A site that mixes greasy side chains with positive charges poses a double problem: a binder must cover the nonpolar surface while leaving the charges either paired or in water. The target here, a plasmid stabilization system protein from Microcystis, spreads such a site across helices and strands.

Target sequence: MSKIIFSPSARLDLKQVNSYLATKNPQAARNLKEKIQQACKKLAKFLNLGRRRDELIPSLRSFPVEDYLIFYFPLENGIEIARVVSGYRDLDTMFDLD

Starting nanobody (VHH): QVQLQESGGGLVQAGGSLRLSCAASGHTSDIDIMGWFRQAPGKEREFVGAIRIRSGSTSYADSVKDRFTISRDNAKNTVYLEMNNLKPEDTAVYYCAADDGFFDFIYYPENYEYWGQGTQVTVSS

Computed backbone of the complex, before any changes:
């Protein structure tokens, strides 16, 4: 019964990804949604499965799903999804690093 | 952009029944999940139950399963929580919540975008 919650930014990310894919291939959009949902369940169970990304934000981790990266924080009893973005994006700009 | 208004709270004796209403107004076309949470004094807000608007599928917390029923009236954009066999432990402020429901992670208050102001339910022994 691990907590799986989404930040406001992650909610916006998911809306954008879904809108883009659904216009091109609705089945691919549904498949990606399912894979992301299953990945979140897995990460909530195995908190350290994702790669450490302390260079971006302390305690942040990332996990790949298809061409996307799920960025999350381990919580006391679950995870918080911080962002869901294309793996080709400039991560420094995305996380407002100086 | 979406407003939620709870009603129907009050004082009831143990073993009694009460029906709460949650009326949704504003831009409701993207809302697919509406749920009920409750918060007793000194406790965190906890999940009571939810209904998916399009499918009608319902989910309930174990503590209220078989005693509480969620239903909807789509013509009025209203969701109901019918509470039966009430116990003193059910005493709380009851909140209506709504979200687009993109994923099935419906049990946590942090995953709901819109909230009502709450209605008090008090169950006396």
């Amino acid at each position: 019964m691990s907590k799986i919650i989404f930040s406001p930014s992650a909610r916006l990310d998911l809306k954008q990804v879904n809108s883009y894919l659904a216009t091109k291939n609705p089945q691919a959009a549904r498949n990606l949604k399912e894979k992301i949902q299953q990945a979140c369940k897995k990460l909530a169970k195995f908190l350290n499965l994702g790669r450490r990304r302390d260079e971006l934000i302390p305690s942040l981790r990332s996990f790949p799903v298809e061409d996307y990266l799920i960025f999350y924080f381990p919580l006391e009893n679950g995870i918080e999804i911080a962002r869901v973005v294309s793996g080709y994006r400039d991560l420094d700009t995305m996380f407002d690093l100086d | 952009q979406v407003q939620l208004q709870e009603s129907g709270g009050g004082l009831v004796q143990a073993g009694g029944s009460l029906r709460l209403s949650c009326a949704a107004s504003g831009h409701t076309s993207d809302i697919d999940i509406m749920g009920w949470f409750r918060q007793a004094p000194g406790k965190e807000r906890e999940f009571v139950g939810a209904i998916r608007i399009r499918s009608g599928s319902t989910s309930y917390a174990d503590s209220v399963k078989d005693r509480f029923t969620i239903s909807r009236d789509n013509a009025k954009n209203t969701v109901y929580l019918e509470m039966n066999n009430l116990k003193p432990e059910d005493t709380a402020v009851y909140y209506c919540a709504a979200d687009d429901g993109f994923f099935d992670f419906i049990y946590y208050p942090e995953n709901y975008e819109y909230w009502g102001q709450g209605t008090q339910v008090t169950v006396s022994s």

All structures and outcomes are computed rather than measured, with each effect on binding judged from a model's assessment of the interface. Numbering is sequential along each chain, without an antibody scheme.

The nanobody begins by engaging through its CDR3 loop. Its Phe102, Phe103 and Asp104 meet the target's helices, Phe105 spans helix and strand, and Tyr108, Glu110 and Asn111 follow the N-terminal strand. Binder Asp99 forms a salt bridge with target Arg11. Each round is made from, and compared with, the working design, meaning the best so far.

## Round 1: Positions 105, 106 and 108

What do p.Phe105Leu, p.Ile106Leu and p.Tyr108Arg do together?

Result: They are expected to hurt greatly. Binder Phe105 originally lies against target Ile4, Phe6, Gln37, Cys40 and Lys41, binder Tyr108 hydrogen-bonds to the target's N-terminal backbone, and binder Ile106 has no consistent partner. The variant cannot be placed reliably, and no single swap can be blamed.

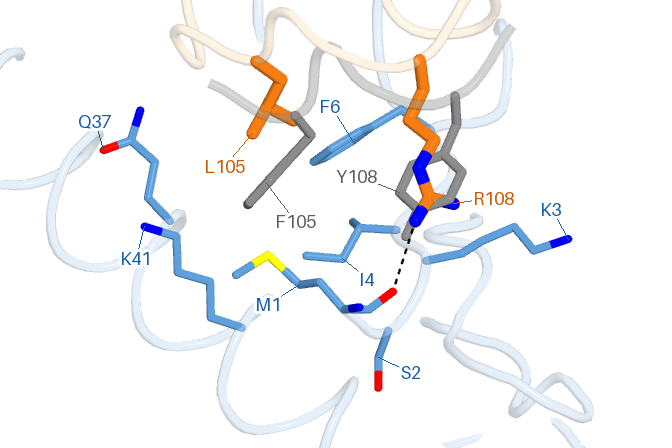
Swaps p.Phe105Leu and p.Tyr108Arg near target Lys3, Ile4 and Phe6, with old side chains gray, new ones orange and target residues blue. Dashes in these pictures mark polar contacts in a single prediction; only those that persist from model to model count as bonds in the text.

## Round 2: Position 105

How does p.Phe105Tyr, which adds a hydroxyl, fare?

Result: This swap is expected to hurt. The ring keeps its nonpolar neighbours and hydrogen-bonds to the backbone of target Gln37, but binder Asp104 loses its backbone hydrogen bond to that residue, and binder Tyr108 its bond to target Ser2. Accommodating the hydroxyl may shift the loop.

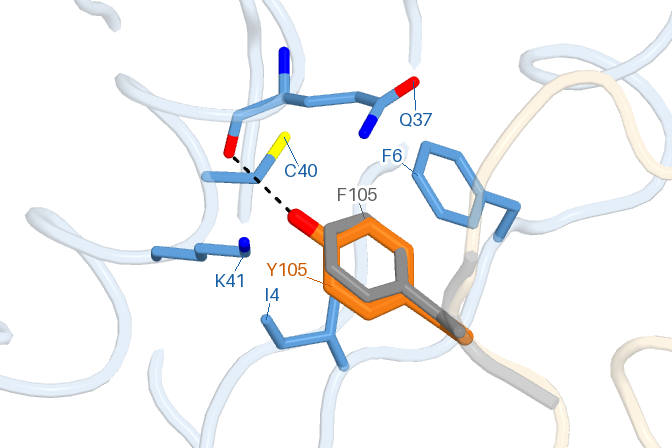
Swap p.Phe105Tyr among target Ile4, Phe6, Gln37, Cys40 and Lys41.

## Round 3: Positions 105 and 112

What follows from p.Phe105Thr with p.Tyr112Ile?

Result: The pair is expected to hurt. Of the target residues around the old ring, the small threonine reaches only Ile4. Binder position 112 merely grazes target Arg11 before and after, so lost packing at 105 is the likelier cause.

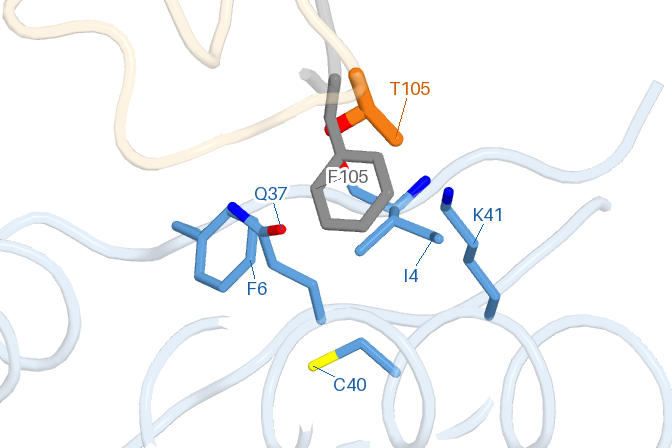
Swap p.Phe105Thr with target Ile4, Phe6 and Cys40.

## Round 4: Positions 100 and 102

What happens with p.Asp100Gln and p.Phe102Trp?

Result: Together they are expected to help. Binder Trp102 retains the contacts with target Asn18 and Lys33 and adds Leu14, while binder Gln100 only brushes target Lys15 and Asn18. The larger ring plausibly buries more nonpolar surface, though its share is not isolated. Both swaps enter the working design.

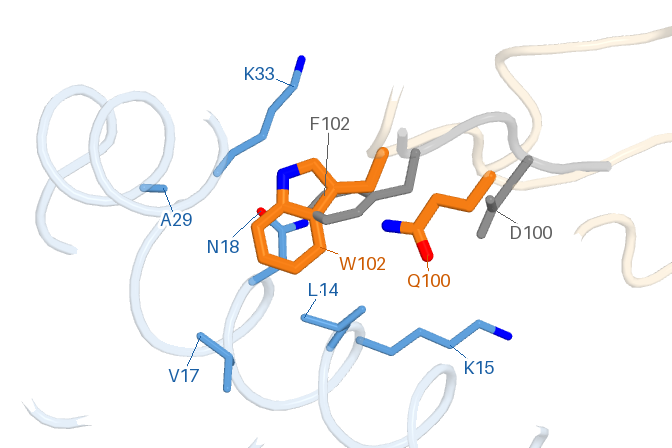
Swaps p.Phe102Trp and p.Asp100Gln near target Leu14, Lys15, Asn18 and Lys33.

## Round 5: Positions 108 and 113

How does the design respond to p.Tyr108Gln and p.Glu113Tyr?

Result: These swaps are expected to hurt badly. They remove a ring resting on target Lys3 and Ile5, and a carboxylate paired with target Arg11 and Lys15. Either loss could matter, and the new arrangement is too uncertain to interpret.

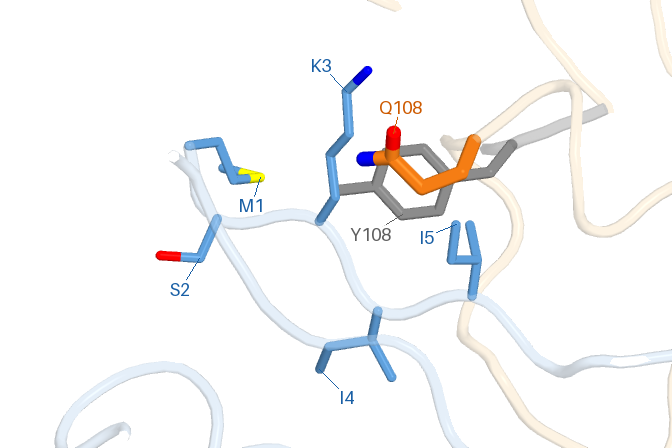
Swap p.Tyr108Gln beside target Ser2, Lys3 and Ile5.

## Round 6: Positions 100 to 102

What comes of p.Gln100Asp, p.Gly101Asp and p.Trp102Pro?

Result: The set is expected to hurt severely. Binder Asp100, Asp101 and Asp104 gain salt bridges to target Lys15, Lys33 and Lys41, respectively, but proline loses the tryptophan's hold on target Leu14, Asn18 and Lys33. The ion pairs apparently cannot offset lost packing or a more constrained backbone.

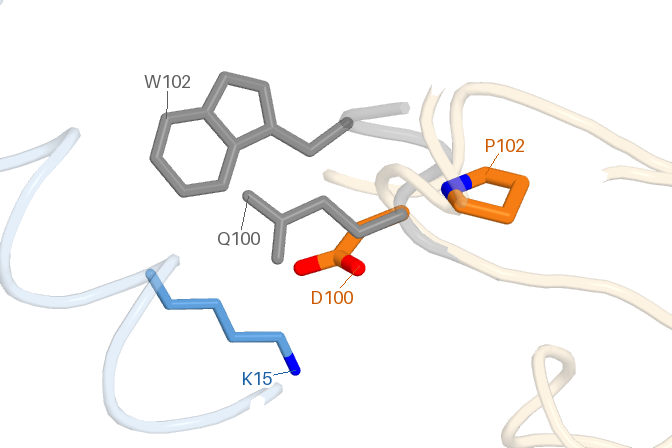
Swaps p.Trp102Pro and p.Gln100Asp with target Lys15, the old binder laid onto the new pose.

## Round 7: Positions 53 and 103

Where do p.Ile53Leu and p.Phe103Leu lead?

Result: Their expected effect is neutral, and neither is kept. Binder Leu103 meets the same target residues as the ring did: Phe6, Leu14, Lys33, Ile36 and Gln37. This suggests aromaticity is dispensable here. Binder position 53, in CDR2, has no lasting contact either way.

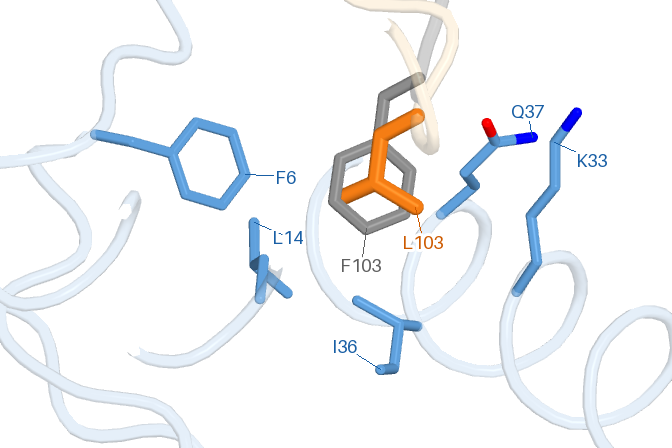
Swap p.Phe103Leu among target Phe6, Leu14 and Ile36.

## Round 8: Position 110

What does the charge reversal p.Glu110Arg do?

Result: It is expected to hurt greatly. The side chain stays against target Ile5 but trades a salt bridge with target Lys3 for one with target Glu80. The pairings may be unequal in this setting, although the contacts do not explain so large a drop.

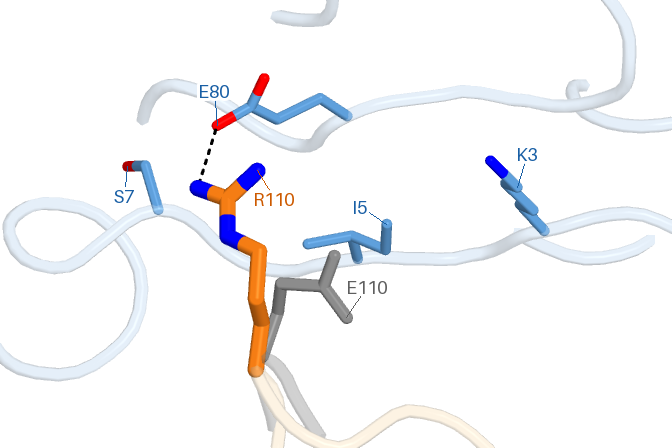
Swap p.Glu110Arg with target Lys3, Ile5 and Glu80.

## Round 9: Positions 103, 108 and 110

What if p.Phe103Tyr and p.Tyr108Gln accompany p.Glu110Arg?

Result: This combination is also expected to hurt badly, and it yields no dependable placement. Beyond removing the binder side chains that engage target Lys3, it adds a hydroxyl that may sit poorly among target Phe6, Leu14 and Ile36.

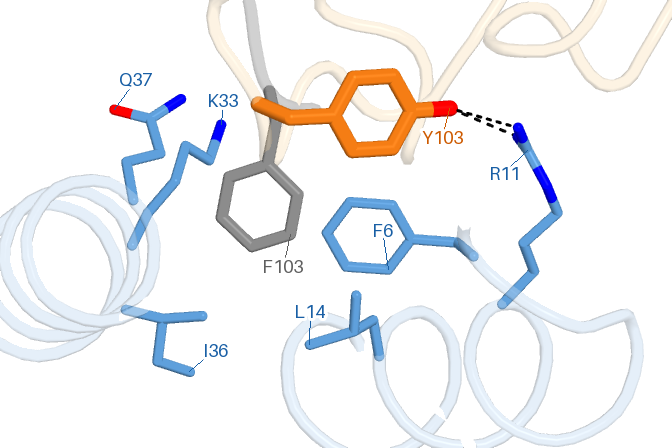
Swap p.Phe103Tyr near target Phe6, Leu14 and Ile36.

## Round 10: Positions 100, 103 and 110

What if p.Gln100Tyr and p.Phe103Leu accompany p.Glu110Arg?

Result: The trio is expected to help, and all of it joins the working design. Where glutamine only brushed target Lys15 and Asn18, binder Tyr100 rests against both and hydrogen-bonds to the asparagine. Binder Leu103 keeps the old ring's neighbours except target Ile36. Binder Arg110 pairs with target Glu80 and makes a backbone hydrogen bond to target Arg11.

Elsewhere, binder Asp30 in CDR1 gains a salt bridge to target Lys15, while binder Glu113 loses its bridges. Given rounds 7 and 8, the tyrosine is a plausible driver, but the swaps may depend on one another.

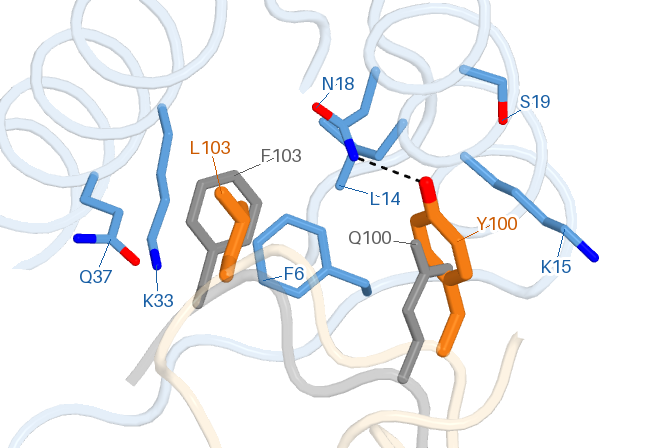
Swaps p.Phe103Leu and p.Gln100Tyr with target Phe6, Leu14, Lys15 and Asn18.

## Round 11: Positions 100 and 111

How do p.Tyr100Arg and p.Asn111Leu fare?

Result: They are expected to hurt severely, leaving the binder's position unresolved. Leucine's side chain cannot reproduce the hydrogen bonds from binder Asn111 to the backbone of target Ile4 and Phe6. Arginine may also be repelled by target Lys15.

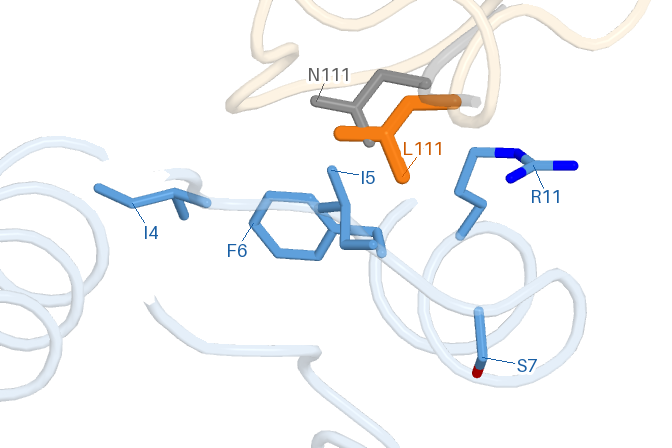
Swap p.Asn111Leu beside target Ile4 and Phe6, the variant laid onto the earlier design's pose.

## Round 12: Position 105

What is the effect of p.Phe105Gln alone?

Result: This one swap is expected to hurt greatly. No trustworthy complex emerges, but a flexible polar amide is probably a poor substitute for a ring against target Ile4, Phe6 and Cys40.

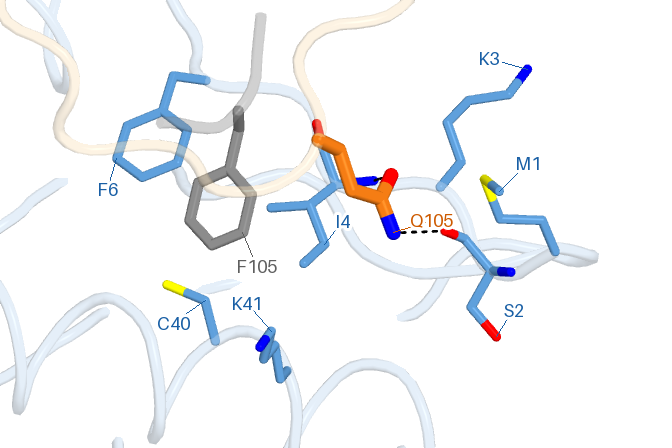
Swap p.Phe105Gln with target Ile4, Phe6 and Cys40.

## Round 13: Positions 102, 104 and 110

What do p.Trp102Tyr, p.Asp104Gln and p.Arg110Asn bring?

Result: Jointly they are expected to hurt badly. In the working design, binder Trp102 now reaches target Leu14, Val17, Leu32 and Ile36, while binder Asp104 and Arg110 pair with target Lys33 and Glu80. Shrinking the ring and removing the charges could each contribute, but the new contacts are uncertain.

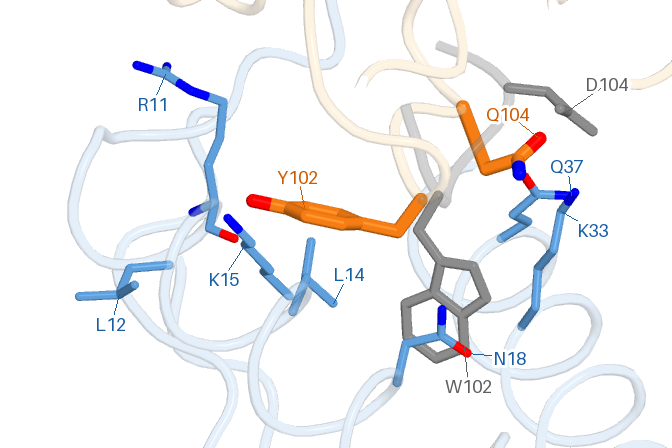
Swaps p.Trp102Tyr and p.Asp104Gln near target Leu14, Lys33 and Gln37, overlaid on the earlier pose.

## Round 14: Positions 100, 102 and 111

What about p.Tyr100Glu, p.Trp102Phe and p.Asn111Ala?

Result: These are expected to hurt greatly, and the model settles on no clear arrangement. Both binder rings that hydrogen-bond to target Asn18 are replaced, and alanine lacks the amide that engages the target's strand. The damage may therefore span both regions.

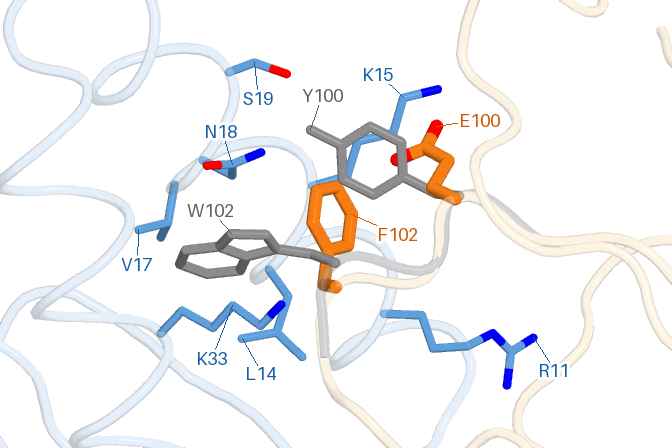
Swaps p.Trp102Phe and p.Tyr100Glu near target Leu14, Lys15 and Asn18, overlaid on the earlier pose.

## Round 15: Positions 99, 105 and 113

How do p.Asp99Glu, p.Phe105Lys and p.Glu113Gln play out?

Result: The group is expected to hurt severely, with no reliable geometry to inspect. Lysine brings charge to the nonpolar seat of binder Phe105, a likely liability. Lengthening binder Asp99 may also disturb its salt bridge with target Arg11, which binder Glu113 only skims beforehand.

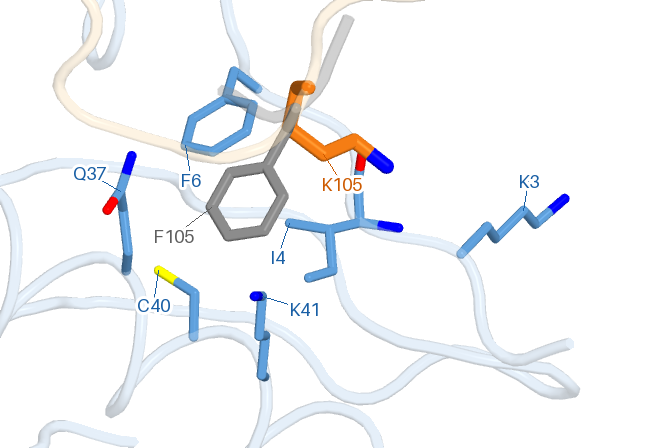
Swap p.Phe105Lys with target Ile4, Phe6 and Lys41.

## Round 16: Positions 100, 102 and 105

What happens under p.Tyr100Glu, p.Trp102Tyr and p.Phe105Asp?

Result: The changes are expected to hurt badly, and the docking is uncertain. Burying aspartate against target Ile4 and Phe6 would probably be costly, and the other swaps alter the binder's cover over target Leu14, Lys15 and Asn18.

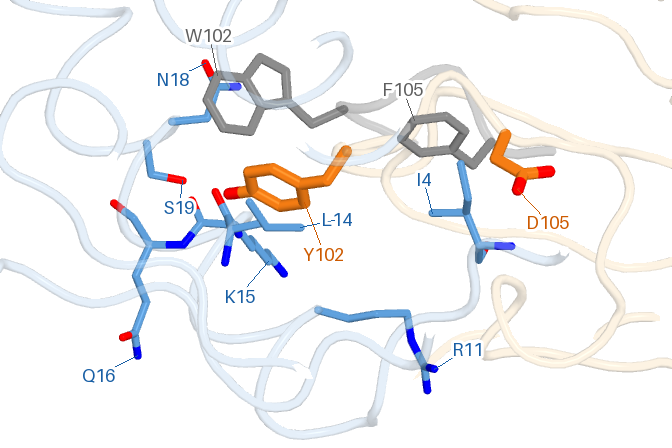
Swaps p.Trp102Tyr and p.Phe105Asp with target Ile4, Leu14 and Asn18, overlaid on the earlier pose.

## Round 17: Position 102

What does the smaller side chain of p.Trp102Val do?

Result: Predicted binding is about unchanged, and the working design keeps tryptophan. Valine still meets target Leu14, Asn18 and Lys33, though it misses Val17, Leu32 and Ile36 and loses the position's hydrogen bonds. New contacts from binder Tyr100 and Glu113 to target Arg11 may compensate.

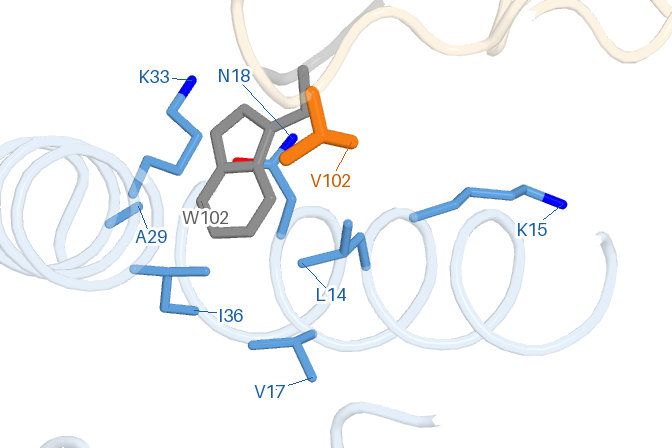
Swap p.Trp102Val among target Leu14, Val17, Asn18 and Lys33.

## Round 18: Position 108

How does p.Tyr108Glu, from a ring to an acid, fare?

Result: The swap is expected to help and is carried forward. Glutamate stays against target Ile5 but gives up contact with target Lys3 and the hydrogen bond to the backbone of target Ser2. These losses do not explain the gain. Negative charge may suit the positive surroundings, although no salt bridge appears at this position.

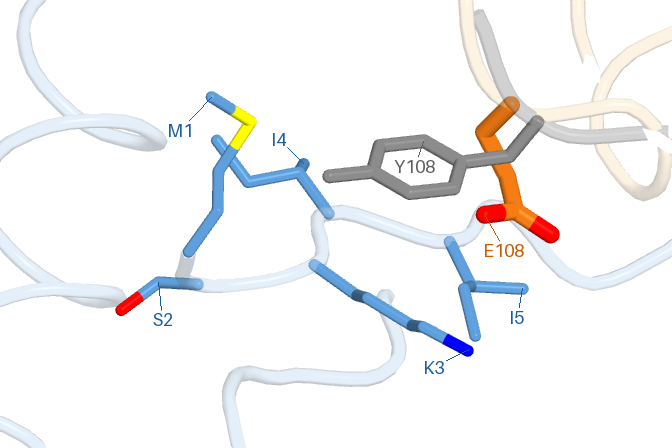
Swap p.Tyr108Glu beside target Ser2, Lys3 and Ile5.

## Round 19: Positions 100, 103 and 111

What follows from p.Tyr100Trp, p.Leu103Pro and p.Asn111Asp?

Result: They are expected to hurt greatly, and the variant finds no convincing fit. Aspartate lacks asparagine's side-chain donor for the target's backbone, proline may distort the loop near target Phe6 and Leu14, and tryptophan may fit differently at target Asn18. These effects cannot be separated.

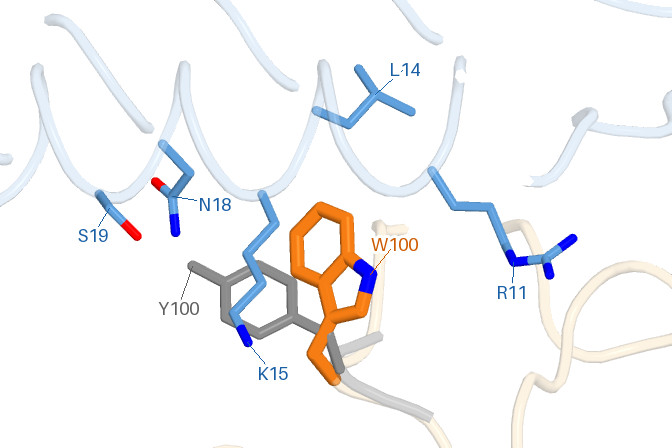
Swap p.Tyr100Trp near target Lys15 and Asn18, overlaid on the earlier pose.

## The final design

The best design comes from round 18. It carries p.Asp100Tyr, p.Phe102Trp, p.Phe103Leu, p.Tyr108Glu and p.Glu110Arg relative to the start. Together these are expected to help greatly, and the interface is predicted with confidence.

Final sequence: QVQLQESGGGLVQAGGSLRLSCAASGHTSDIDIMGWFRQAPGKEREFVGAIRIRSGSTSYADSVKDRFTISRDNAKNTVYLEMNNLKPEDTAVYYCAADYGWLDFIYEPRNYEYWGQGTQVTVSS

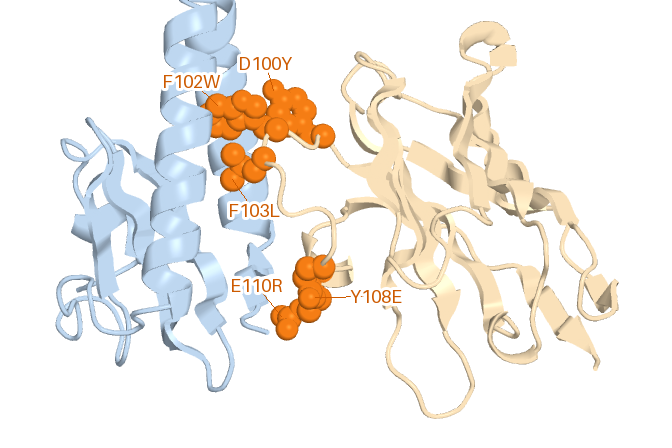
The whole final complex, with the target pale blue, the binder pale orange and side chains that differ from the start as orange spheres.

## What this target wants

The predictions favor a CDR3 with a nonpolar centre and polar partners around it. The clearest preference is for binder Phe105, between the target's strand and helix. Neighbouring binder positions look more tolerant, with tryptophan or valine at 102 and phenylalanine or leucine at 103 covering the area around target Leu14.

Around that centre, the favored design sets binder Tyr100 against target Lys15 and Asn18, binder Asn111 along the target's strand backbone, and binder Glu108 beside target Ile5. Binder Asp30, Asp104 and Glu113 pair with target Lys15, Lys33 and Arg11. Binder Arg110 depends on context: it is disfavored when introduced alone, and its bridge to target Glu80 is absent from the final model.

The predictions argue against polar replacements at binder position 105, even tyrosine. Less directly, since these swaps come only in combinations, they discourage proline at 102 or 103 and replacing binder Asn111. They also caution against gaining salt bridges at the expense of nonpolar packing.